The binder covered a surface of strands and loops on a DUF5758 domain-containing protein from the Terrabacteria group, where exposed hydrophobic side chains lay beside polar and acidic ones. Every structure here was modelled, and every change in binding was a prediction rather than a measurement.

Target sequence: GGANLHDANLSGANLSHAYLHDANLRDANHVQLSIAKTSILPDEGDIIGWKKAWTDGTMLPKSVIVKLLIPADAQRSNATGRKCRASTARVLDLQDKQGNSLPSDTTAYSGHDTDFTYKKGETIHVEDFDTNRWKECAPGIHFFITRIEAAEY

Starting 68-residue minibinder: MLEEVKRQLRQAQTPQERVKVAARFMRESGLPAEFFASVVFEVLGLEIDPEEFAELAFVIGEGLSPGY

The two are predicted to dock like this:
Amino acid sequence: GGANLHDANLSGANLSHAYLHDANLRDANHVQLSIAKTSILPDEGDIIGWKKAWTDGTMLPKSVIVKLLIPADAQRSNATGRKCRASTARVLDLQDKQGNSLPSDTTAYSGHDTDFTYKKGETIHVEDFDTNRWKECAPGIHFFITRIEAAEY
Amino acid sequence: MLEEVKRQLRQAQTPQERVKVAARFMRESGLPAEFFASVVFEVLGLEIDPEEFAELAFVIGEGLSPGY
């Protein structure tokens, strides 16, 4: 139920209007609050993000950890989990699992699209970023807000 | 067939190709990552934790994801 509860036969015209206004505000606030309760990202500011990527070792790929700056003006979201997506990121550093910086000319690549690369100092823009925040596995630069989540992913 | 896996691993020119070879055979055979980690050790001389190898095969070998 709940459709147009405010059409009920209410006494007191002023009370009826206050009730309808409050109900509309509660519905809007409930939606925004529900979104906020599922978000792990701040409303403002740049974000330091982390992701696992890969570089070629001697014989097999080896994992690397990419430190990202997610600009405040980037589109960025998580659905209901810990994995986030962004439309833009700057690559601040490429690291081994222990946190040591790799040589500055290192190229890392996405495990899911090895043609998509990360190099220190580059800013990456994703033209096919999916704006539907409820999709976790959609186009975008994927990241975690903690390093350990990325390293253990 | 085991000899075919070994042959293709030896012929692969890049680390990525080697993982993709192994992943394909894992998918087709149903044999576990431990088996293919041992094949990689035999052919390439590289010890790798079977769990790490499974991760490599899953992530790089599948090659299907909408994200980056």

The binder's second and fourth helices met the target around W54, M59, L60 and P61, while its tail reached the target loops around F116 and P139. Each variant carried two binder substitutions and was compared with the parent sequence, the best design up to that point.

Q16R/P66W left computed binding about the same. In helix 2, glutamine 16 had packed on target Y109 and T114; arginine kept both and added a salt bridge to target D56. In the tail, tryptophan covered target C137, A138 and P139, as proline had, and reached H142. Binder R18 lost its packing on target M59. The added contacts brought no net gain, and the parent stayed.

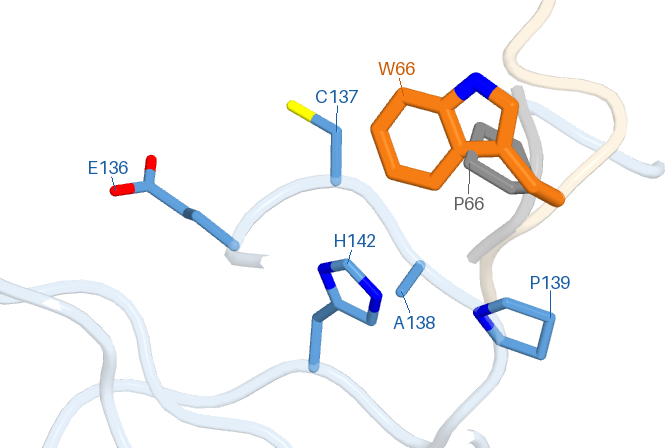
P66W beside target C137, A138, P139 and H142, with the old side chain gray, the new one orange and target residues blue. Here and below, any dashes link polar atoms that lie close in one sampled model; the text follows the consensus of the predictions, so the two can differ.

E55L/S65E was disfavored by the calculation. Glutamate 55, in helix 4, had formed a salt bridge with target K52 and rested on W54, while serine 65 in the tail lay against target H112. Leucine cannot pair with a lysine, which may have mattered, but the variant had no reliable placement in which to check this.

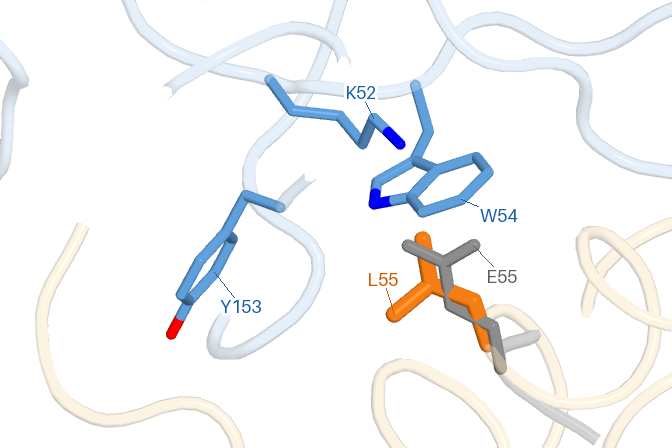
E55L with target K52, W54 and Y153.

Q16E/I60M was computed to be unfavorable, and its binding mode was uncertain. Glutamine 16 had hydrogen-bonded to target T114, and isoleucine 60 in helix 4 had packed on target W54 and P61. Glutamate may have been repelled by nearby target D56, or flexible methionine may have fitted less snugly.

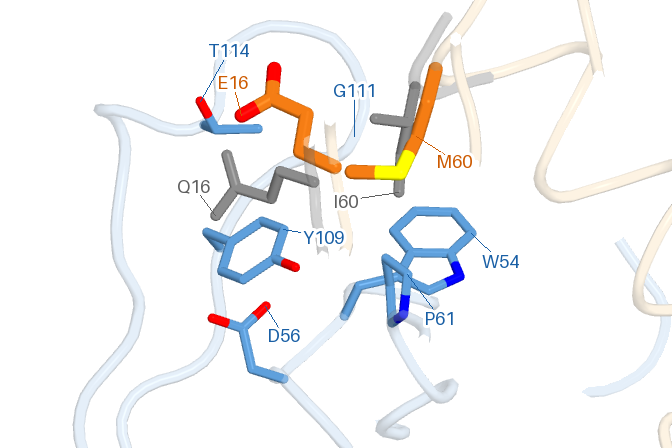
Q16E and I60M with target W54, D56, P61, Y109 and T114.

The calculation strongly disfavored R18M/L56E and found no convincing pose. Arginine 18, in helix 2, had hydrogen-bonded to the backbone of target M59, which a methionine side chain cannot do in its place. Leucine 56, in helix 4, had packed on target W54 and P61, so glutamate put a charge against nonpolar rings. Either could have been costly.

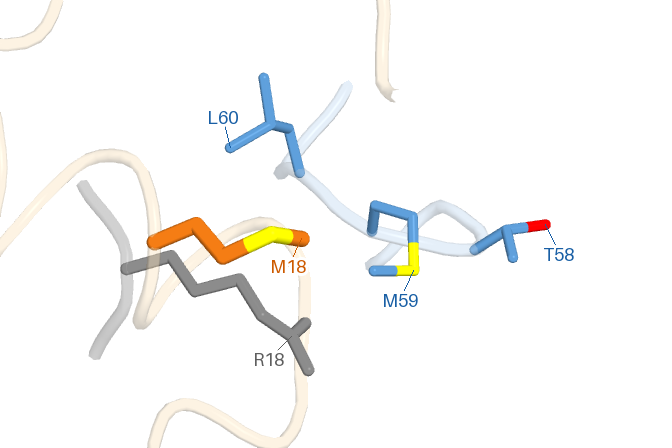
R18M laid onto the earlier design's pose, near target T58, M59 and L60.

Q16Y/I60S was also computed to be unfavorable, with no dependable model of the complex. Tyrosine put a bulky ring where glutamine had bonded to target T114, and serine removed most of the hydrocarbon that had covered target W54 and P61.

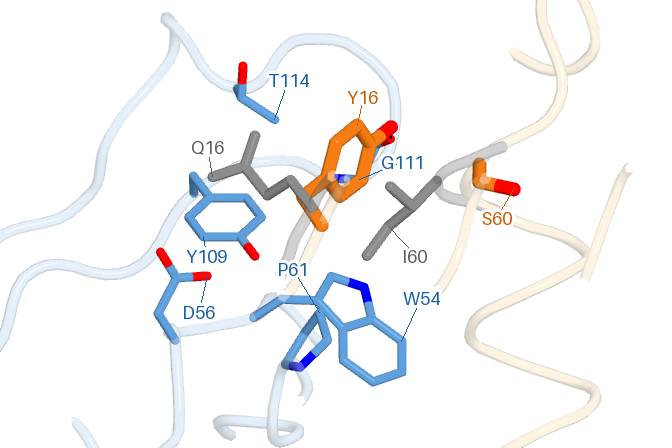
Q16Y and I60S with target W54, P61, Y109 and T114.

S65A/P66I was neutral in the calculation. Alanine only grazed target H112, where serine had packed, and isoleucine held target A138 and P139 but not C137. The tail apparently needed neither the serine hydroxyl nor the proline ring. The parent was retained.

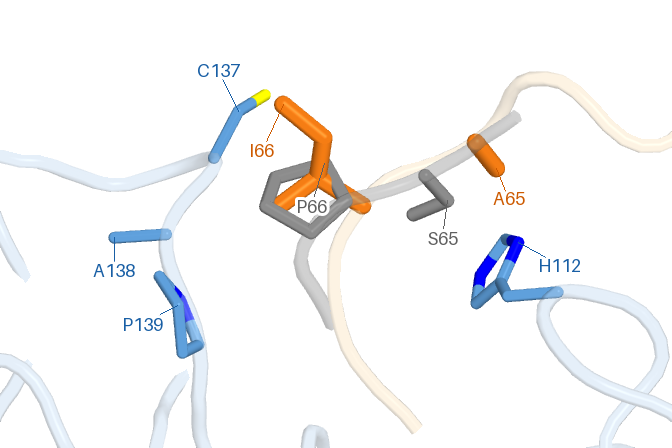
S65A and P66I with target H112, C137, A138 and P139.

E55F/P66S was disfavored, and the binder could not be placed with confidence. Phenylalanine gave up the salt bridge to target K52, and serine offered little nonpolar surface to the target loop at P139. Both variants with a hydrophobic residue 55 had now fared worse, though neither tested it alone.

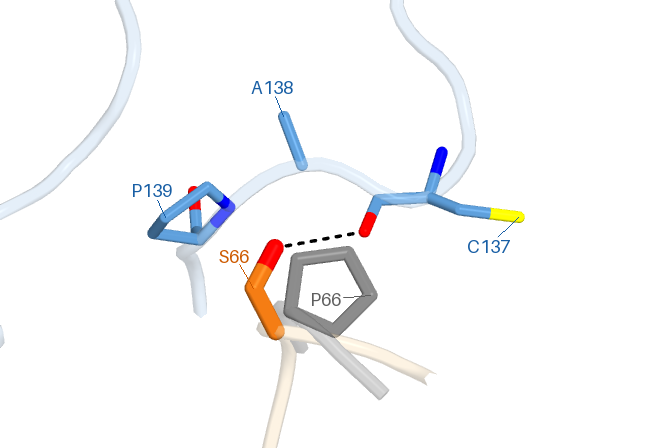
P66S with target C137, A138 and P139.

For Q16Y/Y68H the computed change was unfavorable, again without a trustworthy pose. The terminal tyrosine had packed on target D113, F116, V126 and G140, hydrogen-bonded to D128, and bonded through its backbone to K51, Y118 and G140. Histidine is smaller and more polar, but Q16Y had appeared in an earlier disfavored variant and could equally have been responsible.

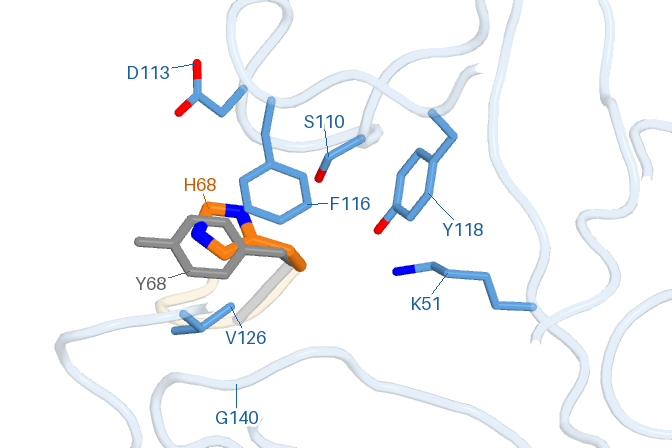
Y68H with target K51, D113, F116, Y118, V126 and G140.

I60V/Y68I made no appreciable difference to predicted binding and was not carried forward. Valine kept target W54 but lost P61. Isoleucine 68 retained the backbone bonds to target K51 and Y118 and the packing on F116, shedding tyrosine's other contacts, while binder P66 slipped off target P139. This suggested that a nonpolar side chain and an anchored backbone sufficed at the terminus.

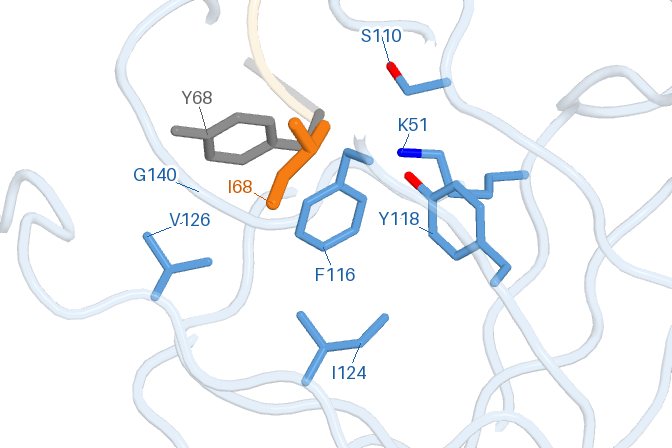
Y68I with target K51, F116, Y118 and V126.

The calculation disfavored R18N/I60V and left its pose unresolved. Since valine 60 had just been tolerated, suspicion fell on asparagine 18, which may have been too short to reach the backbone of target M59 as arginine did.

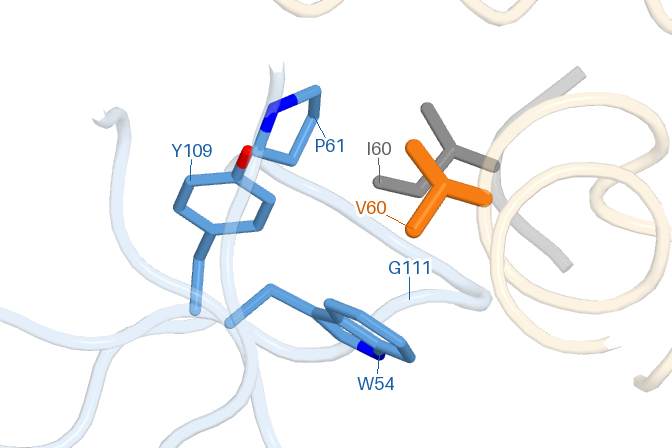
I60V with target W54, P61, Y109 and G111.

Q16R/L44W was favored by the calculation and became the parent sequence. Arginine again formed a salt bridge with target D56 and bonded to the backbone of T114, and binder K20 gained a hydrogen bond to that threonine. In helix 3, leucine 44 had touched only target M59, whereas tryptophan spanned M59 and L60. Q16R had brought no gain alongside P66W, so broader hydrophobic cover by tryptophan 44 was a plausible cause, although it was never tested alone.

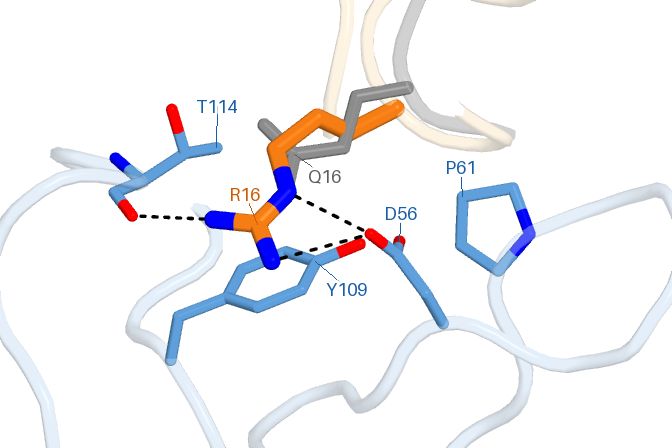
Q16R with target D56, P61, Y109 and T114.

Against this parent, L56F/G67A was computed to be strongly unfavorable and gave no credible pose. Leucine 56 had fitted against target W54, L60 and P61, where phenylalanine may have been too bulky. Glycine 67 had skimmed target H112, P139, G140 and their neighbors, so even a methyl group might have crowded the tail or restricted its bend.

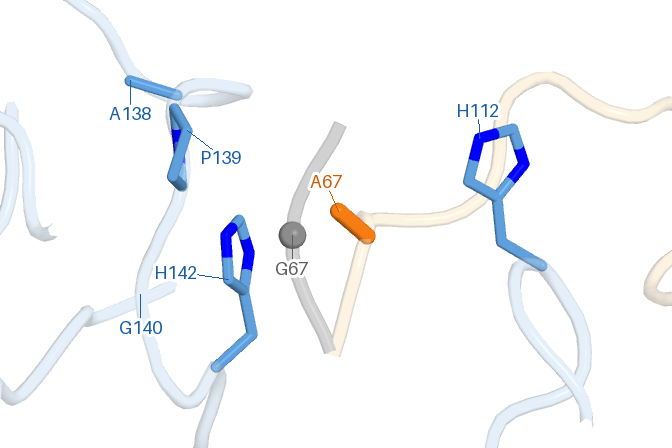
G67A with target H112, A138, P139, G140 and H142.

F58H/P66W was strongly favored, and both substitutions joined Q16R/L44W in the parent sequence. Phenylalanine 58, in helix 4, had made no lasting target contact, but histidine packed on target W54 and Y153. Tryptophan 66 covered the same target residues as proline, C137 to P139. Elsewhere, binder R16 switched its salt bridge from target D56 to D115, binder K20 traded its bond to T114 for a salt bridge to D115, and binder V19 reached T114, while binder L56 left target W54. The new ring contacts made histidine the likelier contributor, but the two substitutions may have acted together.

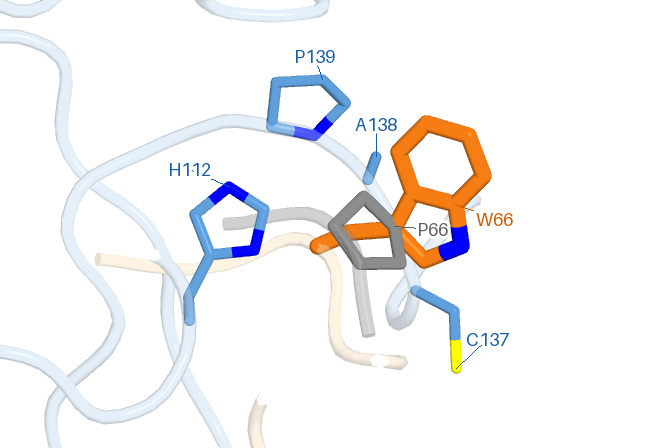
P66W with target H112, C137, A138 and P139.

E52M/L56I was computed to be unfavorable. In helix 4, methionine packed on target L60 just as glutamate had, and isoleucine touched L60 as well as leucine's partner, P61. These contacts did not explain the decline, although isoleucine generally suits a helix less well than leucine.

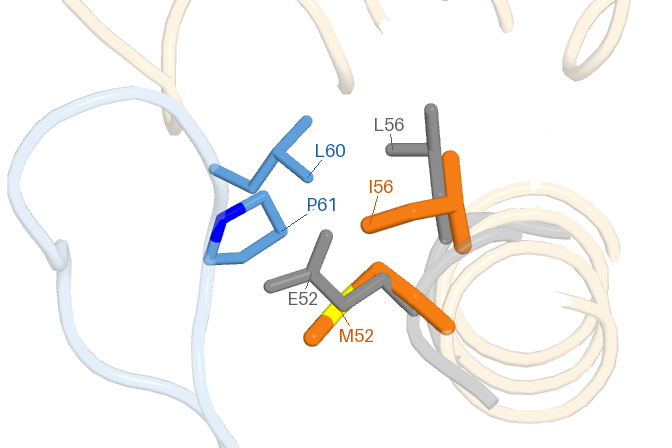
E52M and L56I with target L60 and P61.

L46E/Y68D was disfavored by the calculation. Leucine 46, in the loop after helix 3, had packed on target M59 and L60, and tyrosine 68 had nestled among target F116, V126, D113 and D128. Neither acidic replacement kept a stable contact, probably because one faced hydrophobic groups and the other like charges. The binder shifted, and its R16 returned from target D115 to D56.

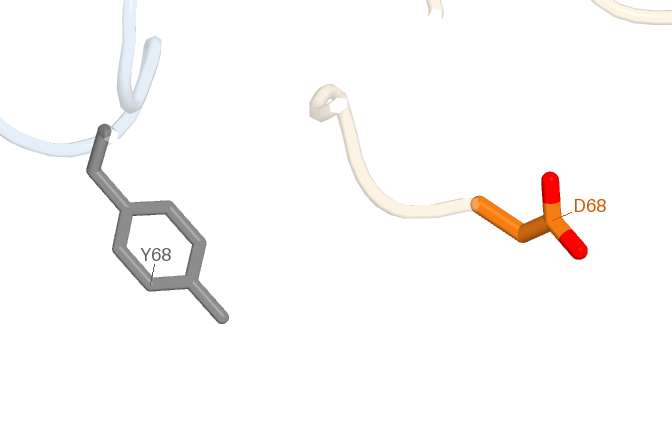
Y68D, with the old binder laid onto the new pose and no target residue close enough to be drawn.

The calculation also disfavored H58N/E62K. Asparagine bonded to the backbone of target Y153 but lost histidine's packing on W54 and Y153. One helical turn along, lysine kept glutamate's packing on target W54, G111 and Y153 but not its hydrogen bond to Y153. Gains elsewhere, including a salt bridge from binder E55 to target K52, apparently did not compensate.

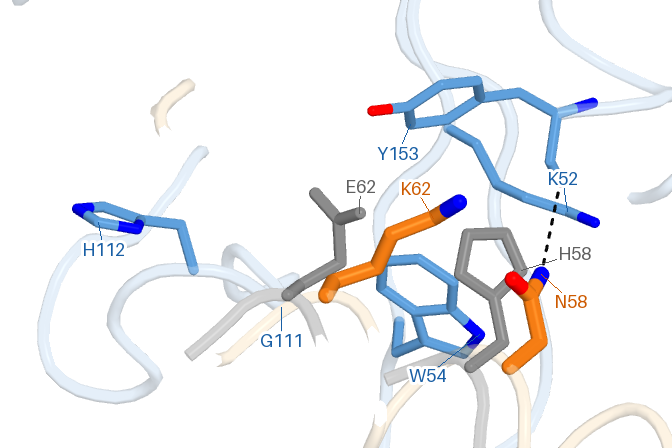
H58N and E62K with target K52, W54, G111 and Y153.

R18A/E62S was computed to be strongly unfavorable, with no secure pose. Alanine removed the side chain that bonded to the backbone of target M59, and serine was probably too short to reproduce glutamate's contacts with target W54 and Y153.

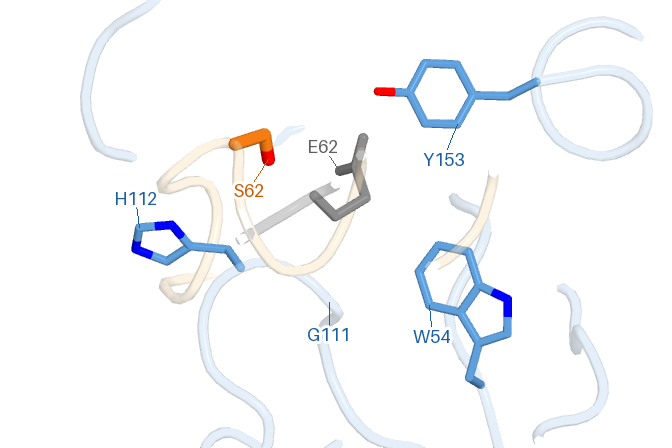
E62S laid onto the earlier design's pose, with target W54, G111, H112 and Y153.

The best design overall carried Q16R/L44W/F58H/P66W. It was strongly favored over the starting sequence, and its interface was predicted with confidence.

Final sequence: MLEEVKRQLRQAQTPRERVKVAARFMRESGLPAEFFASVVFEVWGLEIDPEEFAELAHVIGEGLSWGY

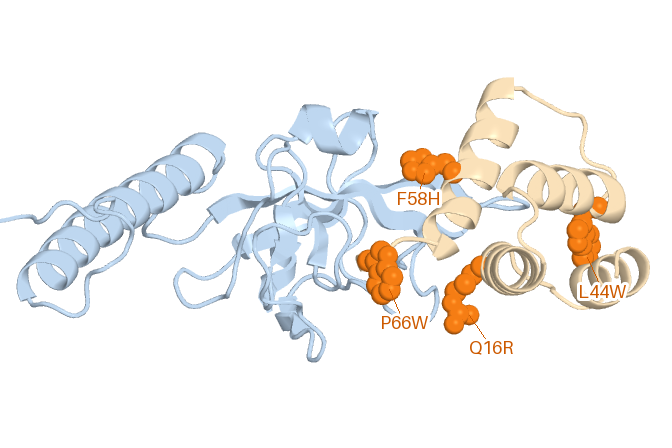
The final complex, with the target pale blue, the binder pale orange and the side chains that differ from the start as orange spheres.

The predictions favored covering target M59, L60 and P61 with nonpolar side chains, supplied by binder P15, V19, F41, W44, L46, L56 and V59. Against target W54 and Y153, they favored a histidine ring at binder position 58 and a hydrogen-bonding glutamate at 62, with E55 also meeting W54. Basic residues at binder positions 16 and 20 suited the target's acidic D115, and arginine 18 supplied a long hydrogen-bond donor to the backbone of target M59. In the tail, the preferred arrangement was a nonpolar residue 66 on the target's P139 loop, glycine at 67, and a hydrophobic residue 68 on target F116, its backbone held by target K51 and Y118.

Because substitutions came in pairs, the warnings were inferences too. The predictions argued against acidic residues at binder positions 16, 46, 56 and 68, hydrophobic ones at 55, serine at 60 or 66, and replacing R18, L56, E62 or G67.